# Substitutions in an antibody Fv against toxin HicA

The target is toxin HicA from Candidatus Paceibacterota, or possibly one domain of it: MTKRAKRVKKLSTSPENIRFEVLDAILLEHGFICRQPSSGSSHYIYYKKKKQITVPYKRPFIKEVYIKRVRELIEDEKK

The starting Fv, with its heavy chain (HC) and light chain (LC) each numbered sequentially, is: VH: EVKLLESGGGLVKPGGSLKLSCTASGIKVDDYFMSWVRQIPEKRLEWVASIFMSDTTYYPDSVAGRFTISRDNVRNILYLQMSSLRSEDTALYYCAREGLETYWGQGTLVTVSS VL: DIVMTQAAFSNPVTLGTSASISCRSTKSLQRNNRNTFLYWYLQKPGQSPQLLIYQLSNRASGVPNRFSSSGSGTDFTLRISRVEAEDVGVYYCAQNLYVLDTFGGGTKLEIK

The two are predicted to dock like this:
């Protein structure tokens, strides 16, 4: 299994243990563009065509609700 | 092929209002992050409005409260409603589709003069 | 806000030689050691801006490989090898890391 496939699988198997850098990599690899509202913002706006999610930065792990939503956005593409 | 065509520019008195249109083909305006950018002659480019697919909008302080970006998804048109216009709003206004690559229209001229 | 700084004029160049155009930002345009959100545009006389380079070093469709761009998180260079007459115009750098984009003031390419 590739490193890419392992990262995506973590969204399902370990949703409580996803660091921002991992989530960012997954979204960028799936063709999302990312912007922050301003340089001081903790929020990251990811978008791809009609799909959009705003993710609040958090250490050490991103809140699970956003992981679930990203998983849904990516799974819709595979169908 | 992506094509953006701005219209609605013209001469308007200070304090007046004007609504710009950007007609799109090759894309749907509700599928993309869209922006208006203006260029004052012999000056730098300035971003003046943006709208996300979620309909969330952003404006710089220079136009906040005076300009409104919106779109008509049926007619596939992006709008910029401008009010309380000032002489410093005189510029060529471009519509832009944002993405990894950015596409620009040809611009429509707005002149604010007594 | 991020300030993007460019000189108003390049050093004049002879056709067929190389030109370099510099851009500096007040804050890093790199995120997570991955993408650098720097864009280059060319505005030819009488035309709208057209994209040359996106995300630091990727050429837009139809842009010849004699255009290249490199840089760090705050200092960037557009290089044009074998300058042609059609390259005349104003070159803008811009950042797309934040929603409210800022543009450099533009650098006019001069040919002797």
């Amino acid at each position: 299994m590739t490193k890419r496939a392992k990262r995506v699988k973590k969204l399902s198997t370990s949703p409580e243990n996803i660091r921002f850098e991992v989530l960012d990599a997954i979204l960028l690899e799936h063709g999302f563009i990312c912007r922050q509202p301003s340089s001081g913002s903790s929020h990251y706006i990811y978008y791809k065509k009609k799909k959009q999610i705003t993710v609040p930065y958090k250490r050490p792990f991103i809140k699970e609700v956003y992981i679930k939503r990203v998983r849904e956005l990516i799974e819709d593409e595979k169908k | 092929e992506v094509k953006l065509l701005e219209s609605g520019g013209g001469l308007v008195k200070p304090g007046g209002s004007l609504k710009l249109s950007c007609t799109a083909s090759g894309i749907k305006v509700d599928d993309y992050f869209m922006s208006w950018v203006r260029q004052i002659p012999e000056k730098r480019l300035e971003w003046v409005a943006s709208i996300f697919m979620s309909d969330t909008t952003y404006y710089p302080d220079s136009v906040a409260g005076r300009f409104t970006i919106s779109r008509d998804n049926v007619r596939n048109i992006l709008y910029l409603q401008m009010s309380s216009l000032r002489s410093e709003d005189t510029a060529l206004y471009y519509c832009a589709r944002e993405g990894l690559e950015t596409y620009w229209g040809q611009g429509t001229l707005v002149t604010v003069s007594s | 806000d991020i300030v993007m700084t460019q000189a108003a004029f390049s050093n004049p160049v002879t056709l067929g030689t190389s030109a370099s155009i510099s851009c500096r930002s007040t804050k890093s345009l790199q995120r997570n050691n991955r993408n650098t959100f720097l864009y280059w545009y060319l505005q030819k006389p009488g035309q709208s801006p057209q994209l040359l380079i996106y995300q630091l070093s990727n050429r837009a469709s139809g842009v010849p490989n004699r255009f290249s761009s490199s840089g760090s998180g705050t200092d960037f260079t557009l290089r044009i090898s074998r300058v042609e007459a059609e390259d005349v115009g104003v070159y803008y750098c811009a950042q797309n890391l934040y929603v409210l984009d800022t543009f450099g003031g533009g650098t006019k390419l001069e040919i002797k």

Every structure and outcome here is a computational prediction, and none comes from an experiment.

## HC Asp30 to Gln, LC Tyr98 to Thr

HC Asp30 in CDR-H1 has no lasting hold on HicA. LC Tyr98 in CDR-L3 rests against target Gln36, Ser38 and Ser39, and its backbone hydrogen-bonds to Arg35. What happens when they become Gln and Thr?

Predicted affinity is about the same, so the starting design remains the incumbent. HC Gln30 also stays clear of the target. LC Thr98 loses Gln36 but keeps the serines and the backbone bond, suggesting that the ring is dispensable.

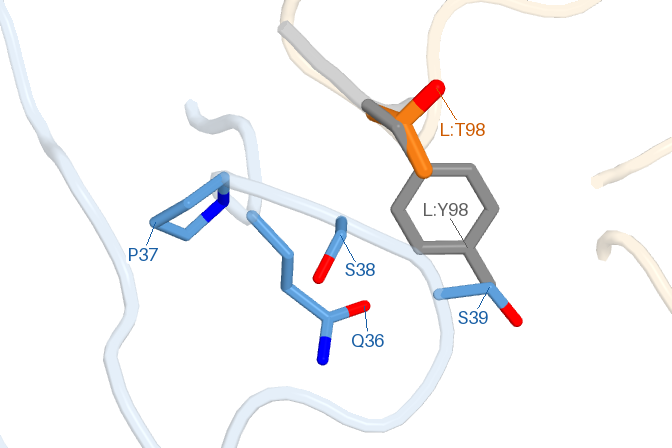
LC Tyr98 to Thr beside target Gln36 to Ser39, with the old side chain gray, the new one orange and target residues blue. Each close-up shows one of several predicted models, with close polar atoms joined by dashes; the description keeps to bonds found in a majority of the models.

## HC Leu100 to His, LC Asp101 to Thr

HC Leu100 in CDR-H3 lies against target Ile33, and LC Asp101 in CDR-L3 forms a salt bridge with target Arg35. How do His and Thr compare?

This candidate is expected to be a stronger binder and becomes the incumbent. HC His100 still covers Ile33, while LC Thr101 and LC Asn96 both hydrogen-bond to Arg35. Neutral partners may serve that arginine well, though either substitution could account for the gain.

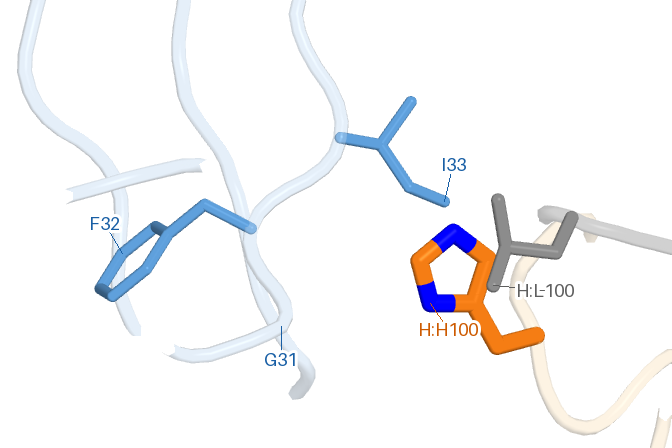
HC Leu100 to His near target Gly31, Phe32 and Ile33.

## HC Gly99 to Asp, LC Asn96 to Phe, LC Leu100 to Lys

HC Gly99 in CDR-H3 grazes target Ile33. In CDR-L3, LC Asn96 touches and hydrogen-bonds to target Arg35, while LC Leu100 makes no regular contact. What do Asp, Phe and Lys bring?

The calculation finds little difference, and the incumbent stays. LC Phe96 lies against Arg35 without the hydrogen bond, and both new charges only brush the target. HC Phe33 and LC Val99 lose their packing with Arg35, so gains and losses may cancel.

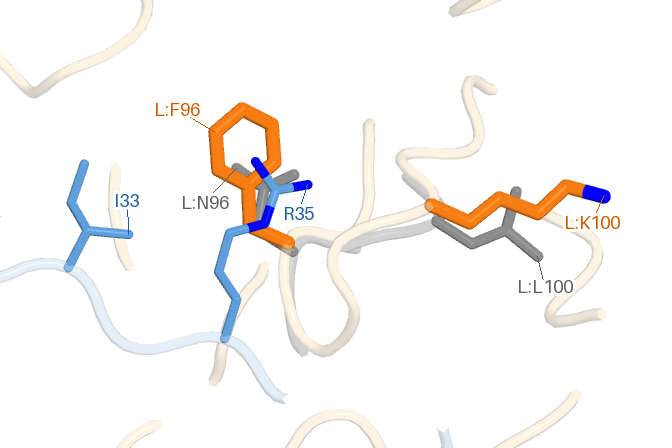
LC Asn96 to Phe and LC Leu100 to Lys, with target Ile33 and Arg35.

## HC Ser54 to Asn, LC Asn96 to Phe, LC Tyr98 to Thr

HC Ser54 in CDR-H2 only just reaches target Gln52 in the incumbent. LC Asn96 bonds to target Arg35, and LC Tyr98 spans Arg35, Gln36 and the serines. Where does this combination land?

It comes out ahead in the prediction, and all three substitutions are carried forward. The longer HC Asn54 settles against Gln52, LC Phe96 meets Arg35, and LC Thr98 keeps its backbone bond. Both LC changes have appeared in neutral candidates, which makes Asn54 a plausible contributor, but it is never tested alone.

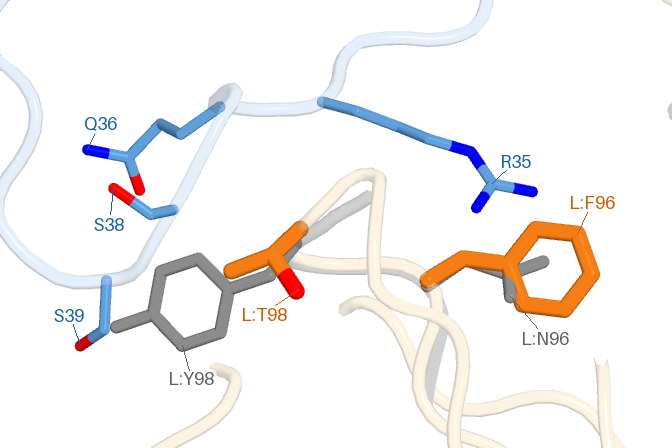
LC Tyr98 to Thr and LC Asn96 to Phe, with target Arg35, Gln36, Ser38 and Ser39.

## HC Tyr32 to Ser, HC Gly99 to Tyr, LC Leu97 to Phe

HC Tyr32 in CDR-H1 leans on target Lys49, and HC Gly99 skims Ile33. LC Leu97 in CDR-L3 pairs backbone to backbone with target Gln36. What follows from removing one aromatic ring and adding two?

Predicted affinity decreases, and the candidate is dropped. LC Phe97 keeps the backbone bond and HC Tyr99 reaches Lys48, but HC Ser32 lets go of the target. HC His100 also loses Ile33, and LC Arg31 trades its Asp24 salt bridge for a hydrogen bond to Gln36. These losses probably outweigh the additions.

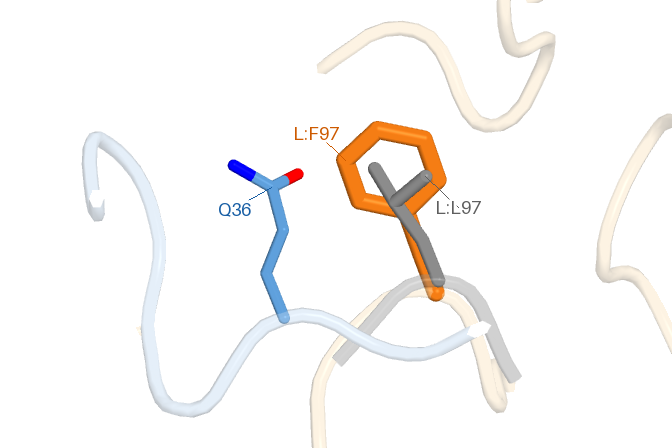
LC Leu97 to Phe beside target Gln36.

## LC Asn32 to Gly, LC Thr98 to Leu, LC Leu100 to Asn

LC Asn32 in CDR-L1 touches target Phe20 and Glu21 and hydrogen-bonds to Asp24. LC Thr98 sits by the target serines, and LC Leu100 brushes Pro37. How much do these side chains matter?

The model sees roughly a tie and the incumbent holds. LC Gly32 and LC Asn100 fall out of contact, while LC Leu98 preserves the threonine's interactions. LC Arg31 now lies against Asp24, perhaps making up for the missing asparagine.

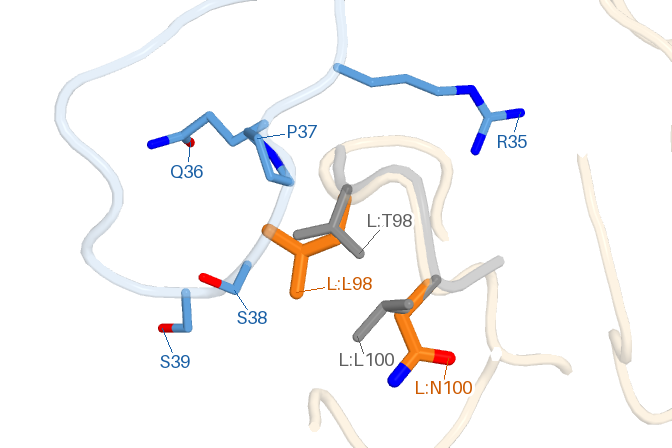
LC Thr98 to Leu and LC Leu100 to Asn along target Arg35 to Ser39.

## HC Tyr32 to Met, LC Thr98 to Val

HC Tyr32 contacts target Lys49, and LC Thr98 contacts target Ser38 and Ser39. What is the effect of nonpolar replacements?

Expected binding scarcely moves, so neither is kept. HC Met32 finds Tyr47 and Lys48 instead. LC Val98 touches Gln36 and Ser38 and retains the backbone bond to Arg35. Each seems to exchange one contact surface for a comparable one.

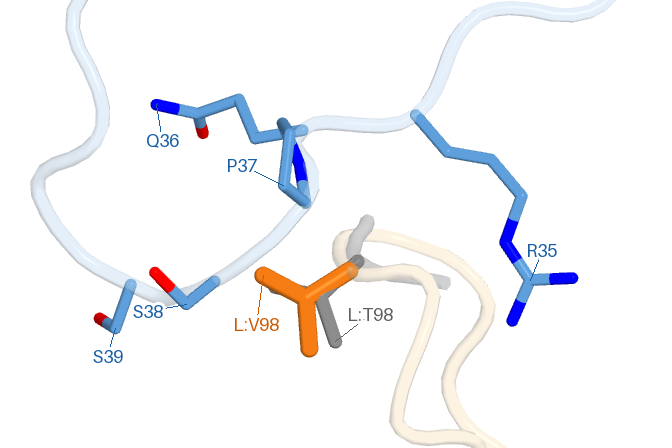
LC Thr98 to Val beside target Arg35 to Ser39.

## HC Gly99 to Leu, LC Phe37 to Asn

HC Gly99 lies at the fringe of target Ile33, and LC Phe37 in CDR-L1 rests on Leu28 in a target helix. What does adding a hydrophobic group on one chain and removing one on the other do?

Predicted affinity stays about level, and the incumbent is unchanged. HC Leu99 finds no partner and LC Asn37 only grazes Cys34. Target Arg35 loses its salt bridge with HC Glu98 but gains a backbone hydrogen bond from LC Phe96, hinting that the bridge is replaceable.

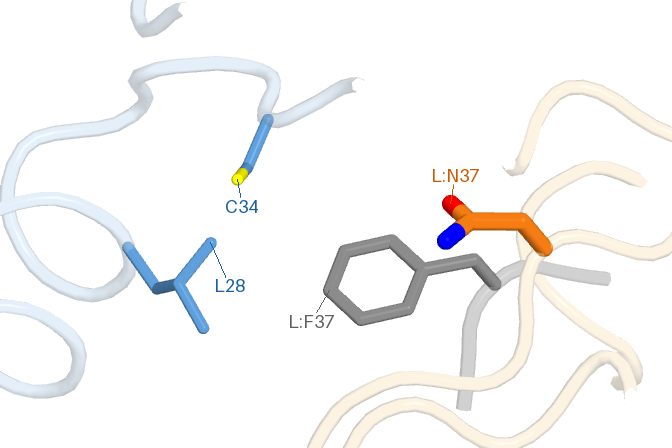
LC Phe37 to Asn near target Leu28 and Cys34.

## HC Gly99 to Asp

HC Gly99 has only its faint contact with target Ile33, and the target's lysine-rich loop is nearby. What does an acid do here on its own?

The calculation has no clear preference, so glycine stays. HC Asp99 hydrogen-bonds to the backbone of target Lys49, and HC Glu101 forms a salt bridge with that lysine. Meanwhile HC Asp31 loses its backbone bond to Lys50 and HC Met53 leaves Tyr47. The interface appears rearranged with no net benefit.

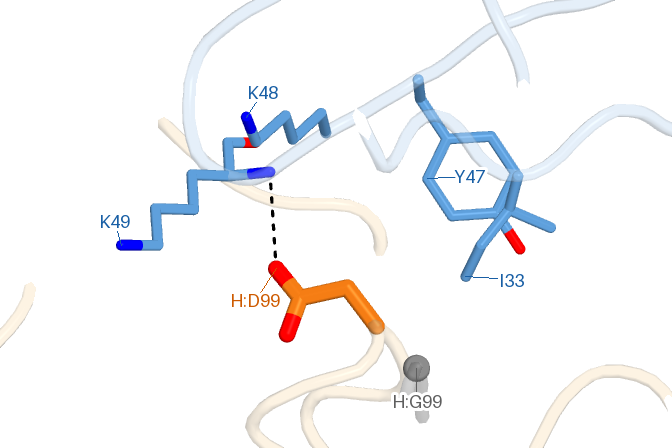
HC Gly99 to Asp, with target Ile33, Tyr47, Lys48 and Lys49.

## LC Val99 to Thr

LC Val99 in CDR-L3 fits against target Arg35 and Pro37, with backbone hydrogen bonds to Arg35 and Gln36. Threonine is similar in shape but carries a hydroxyl, so how does it fare?

It is disfavored by the calculation and valine is retained. LC Thr99 keeps the packing and the Gln36 bond and gains a hydrogen bond to the Pro37 backbone. However, its backbone bond to Arg35 disappears, as does that between HC Asp31 and target Lys50. The new bond may not repay the cost of taking a hydroxyl out of water.

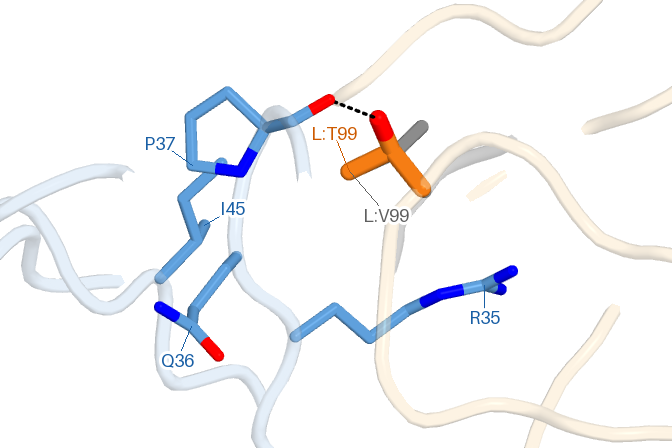
LC Val99 to Thr, with target Arg35, Gln36, Pro37 and Ile45.

## HC Tyr58 to Leu, HC Gly99 to Ser

HC Tyr58 in CDR-H2 covers target Pro37 and Ile45, while HC Gly99 is marginally near Ile33. What comes of Leu and Ser?

The candidate is expected to be a much weaker binder and is set aside. HC Ser99 behaves like the glycine, but HC Leu58 no longer engages the target, and HC Met53 loses Gln52. Since position 99 has tolerated Asp and Leu, the missing tyrosine ring is the likelier cause.

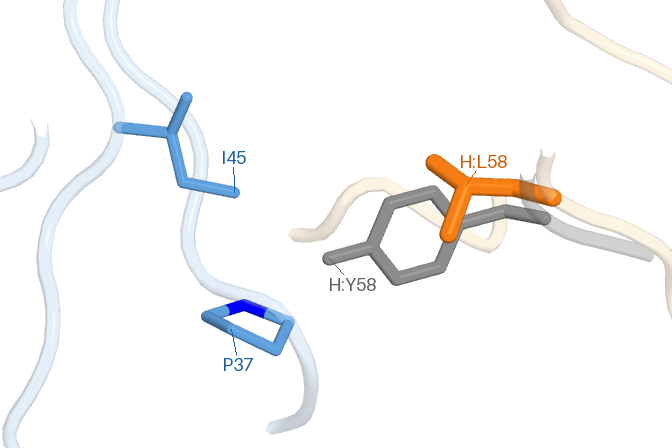
HC Tyr58 to Leu opposite target Pro37 and Ile45.

## HC Phe33 to Leu, HC Glu98 to Tyr

HC Phe33 in CDR-H1 contacts target Arg35 and Tyr47, and HC Glu98 in CDR-H3 makes a salt bridge with Arg35. What does the model make of changing both neighbors of this arginine?

Predicted affinity increases, giving a new incumbent. HC Leu33 keeps only Tyr47, HC Tyr98 hardly reaches Arg35, and LC Phe96 gains a backbone bond to it. The arginine may sit better against CDR-L3, but the contacts, mostly losses, explain little of the gain.

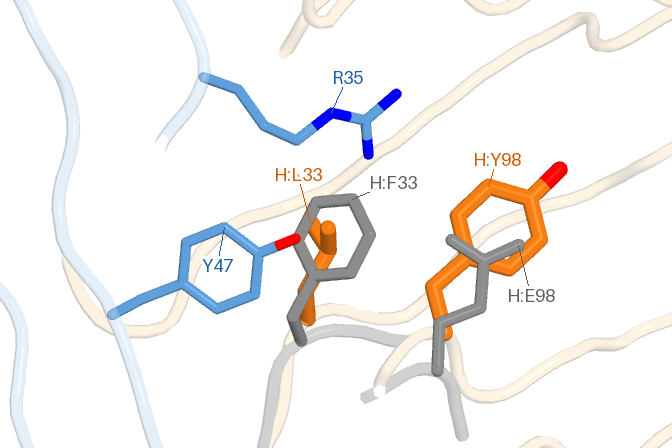
HC Phe33 to Leu and HC Glu98 to Tyr, with target Arg35 and Tyr47.

## HC Phe52 to Trp, HC Gly99 to Met, LC Thr101 to Glu

HC Phe52 in CDR-H2 sits on target Ile45, Tyr47 and Gln52. HC Gly99 skirts Ile33, and LC Thr101 hydrogen-bonds to Arg35. How do three larger side chains perform?

They come out far behind in the prediction and are discarded. All three touch Arg35, with LC Glu101 forming a salt bridge. Yet LC Val99 loses its backbone bond to that arginine, and HC Tyr58 loses Pro37. Crowding around Arg35 is a reasonable explanation, though no single substitution can be blamed.

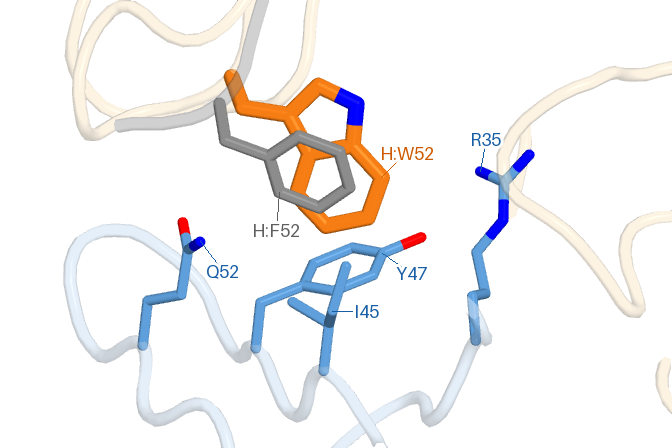
HC Phe52 to Trp, with target Arg35, Ile45, Tyr47 and Gln52.

## LC Thr36 to Lys

LC Thr36 lies in CDR-L1 and has no consistent contact with HicA. What does a lysine do there?

The candidate is more likely to bind, by the model, and takes over as incumbent. LC Lys36 does not engage the target either, but the hydrogen bond to target Asp24 passes from LC Asn32 to LC Asn35. The effect is presumably indirect, through loop shape or attraction to the acidic face of the target helix.

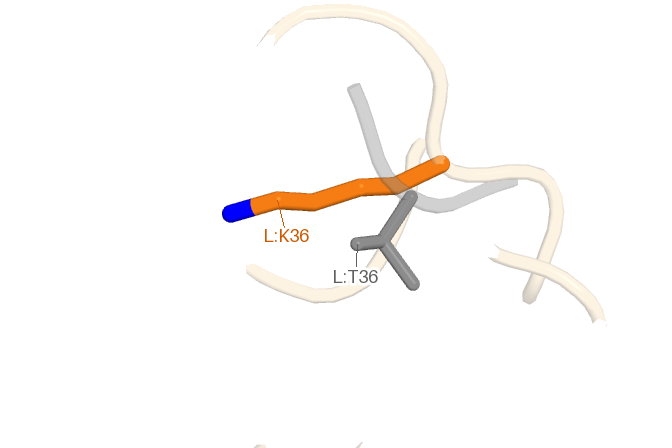
LC Thr36 to Lys, with no target residue near enough to be drawn.

## HC Tyr32 to Thr, LC Thr98 to Val

HC Tyr32 still leans on target Lys49, and LC Thr98 on target Ser38 and Ser39. What about small, branched residues at both?

Expected binding weakens, so the incumbent stands. HC Thr32 only grazes Lys49, and LC Val98 keeps its backbone bond and Ser38 but loses Ser39. Valine was tolerated alongside HC Met32 in an earlier background, so the short side chain at HC position 32 is the more probable cause.

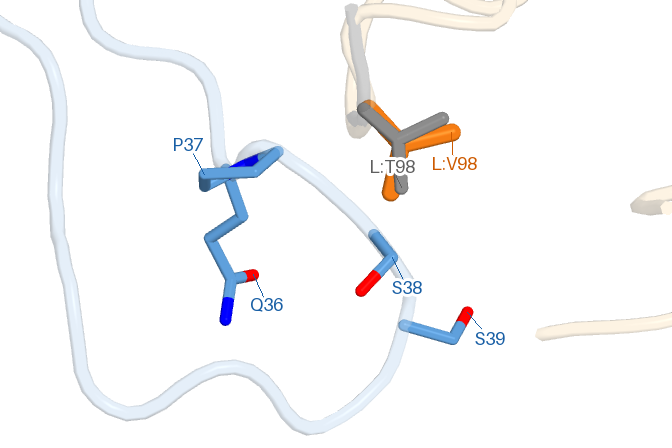
LC Thr98 to Val beside target Gln36 to Ser39.

## LC Arg34 to Lys, LC Asn35 to Ile

In CDR-L1, LC Arg34 touches target Ala25 and forms a salt bridge with Glu29, although it lies near the like-charged Arg7. LC Asn35 hydrogen-bonds to target Asp24. Are Lys and Ile a good exchange?

The calculation disfavors the pair, and it goes no further. Both new residues disengage from the target helix. LC Arg31 picks up a salt bridge with Asp24, apparently too little to compensate. Lysine keeps the charge but lacks arginine's broad hydrogen-bonding group, and isoleucine has no polar side chain to offer.

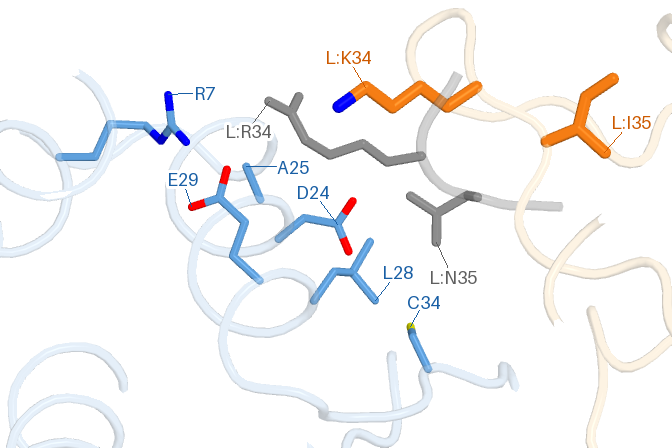
LC Arg34 to Lys and LC Asn35 to Ile, with target Arg7, Asp24, Ala25 and Glu29.

## LC Arg34 to Lys, LC Phe96 to Val, LC Leu97 to Gln

LC Arg34 holds target Ala25 and Glu29. LC Phe96 meets target Arg35 through packing and a backbone bond, and LC Leu97 pairs with the Gln36 backbone. What happens when both loops change together?

Predicted affinity falls sharply, and the incumbent remains. LC Lys34 again disengages. LC Gln97 preserves its backbone pairing, while LC Val96 touches Arg35 but loses the hydrogen bond. Weakening the hold on both the helix and Arg35 may explain the size of the drop.

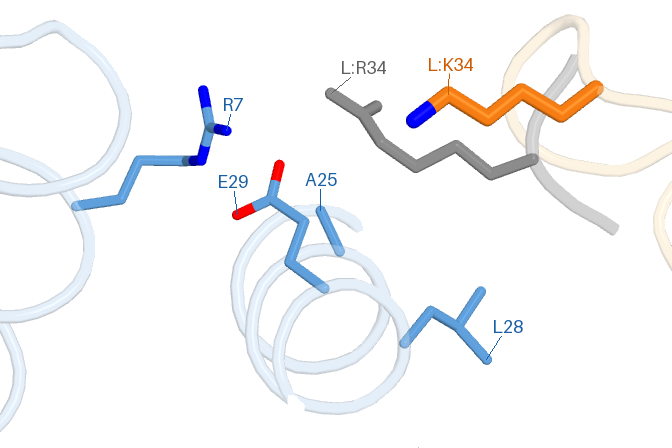
LC Arg34 to Lys near target Arg7, Ala25, Leu28 and Glu29.

## HC His100 to Gln, LC Thr98 to Gln

HC His100 covers target Ile33, and LC Thr98 nestles against target Ser38 and Ser39. How does glutamine suit these sites?

This candidate is less likely to bind, by the model, and is not adopted. HC Gln100 makes only glancing contact with Ile33, and LC Gln98 keeps just its backbone bond to Arg35. The flexible, polar side chains probably cover these surfaces less well.

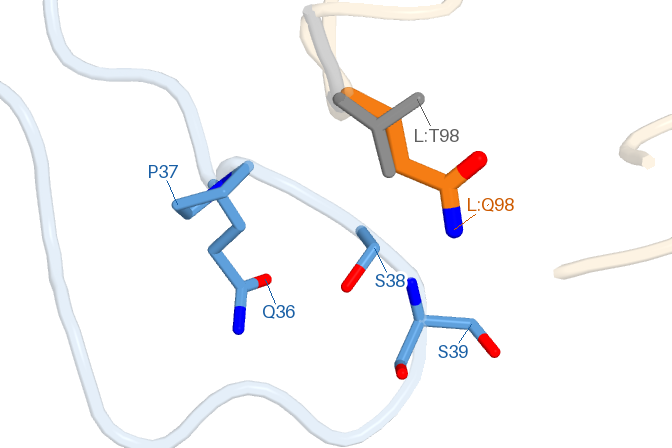
LC Thr98 to Gln beside target Gln36 to Ser39.

## The final design and what HicA wants

The best design overall is the incumbent established by LC Thr36 to Lys: VH: EVKLLESGGGLVKPGGSLKLSCTASGIKVDDYLMSWVRQIPEKRLEWVASIFMNDTTYYPDSVAGRFTISRDNVRNILYLQMSSLRSEDTALYYCARYGHETYWGQGTLVTVSS VL: DIVMTQAAFSNPVTLGTSASISCRSTKSLQRNNRNKFLYWYLQKPGQSPQLLIYQLSNRASGVPNRFSSSGSGTDFTLRISRVEAEDVGVYYCAQFLTVLTTFGGGTKLEIK

It carries HC Leu33, Asn54, Tyr98 and His100, with LC Lys36, Phe96, Thr98 and Thr101. It is predicted to be a much stronger binder than the start, with a confidently modelled interface.

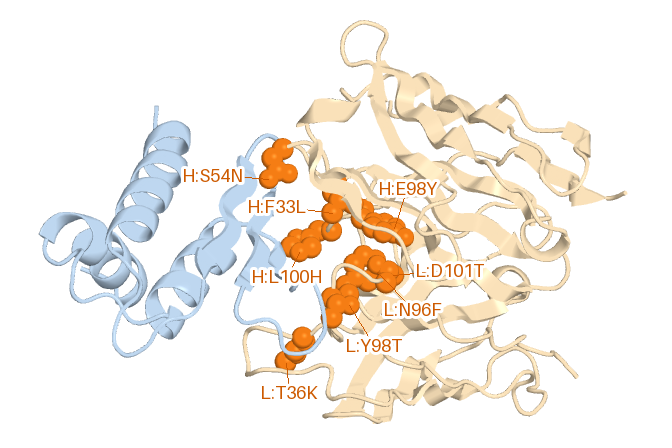
The final complex, with the target pale blue, the binder pale orange and side chains that differ from the start as orange spheres.

The predictions favor an interface centered on target Arg35 to Ser39, held by backbone hydrogen bonds from LC positions 96 to 99. Around Arg35 they favor LC Phe96, nonpolar LC Val99 and neutral LC Thr101, with no need for a salt bridge. LC position 98 is more permissive, provided its side chain stays against the serine loop.

On the heavy chain, the favored design puts Tyr58 on target Pro37, Phe52 on Ile45 and Tyr47, Leu33 on Tyr47, and His100 on Ile33. HC Asn54 supplies a polar partner for target Gln52, and HC position 32 seems to need a large residue to reach the lysine loop. At the target helix, the predictions favor LC Arg34 for Glu29 and LC Asn35 for Asp24, with LC Lys36 alongside.

They argue against a hydroxyl at LC position 99 and, less directly because the changes came in groups, against shortening HC Tyr32, HC Tyr58 or LC Arg34, or adding bulk around target Arg35. No candidate that replaces HC Gly99 comes out ahead, even when it gains contacts.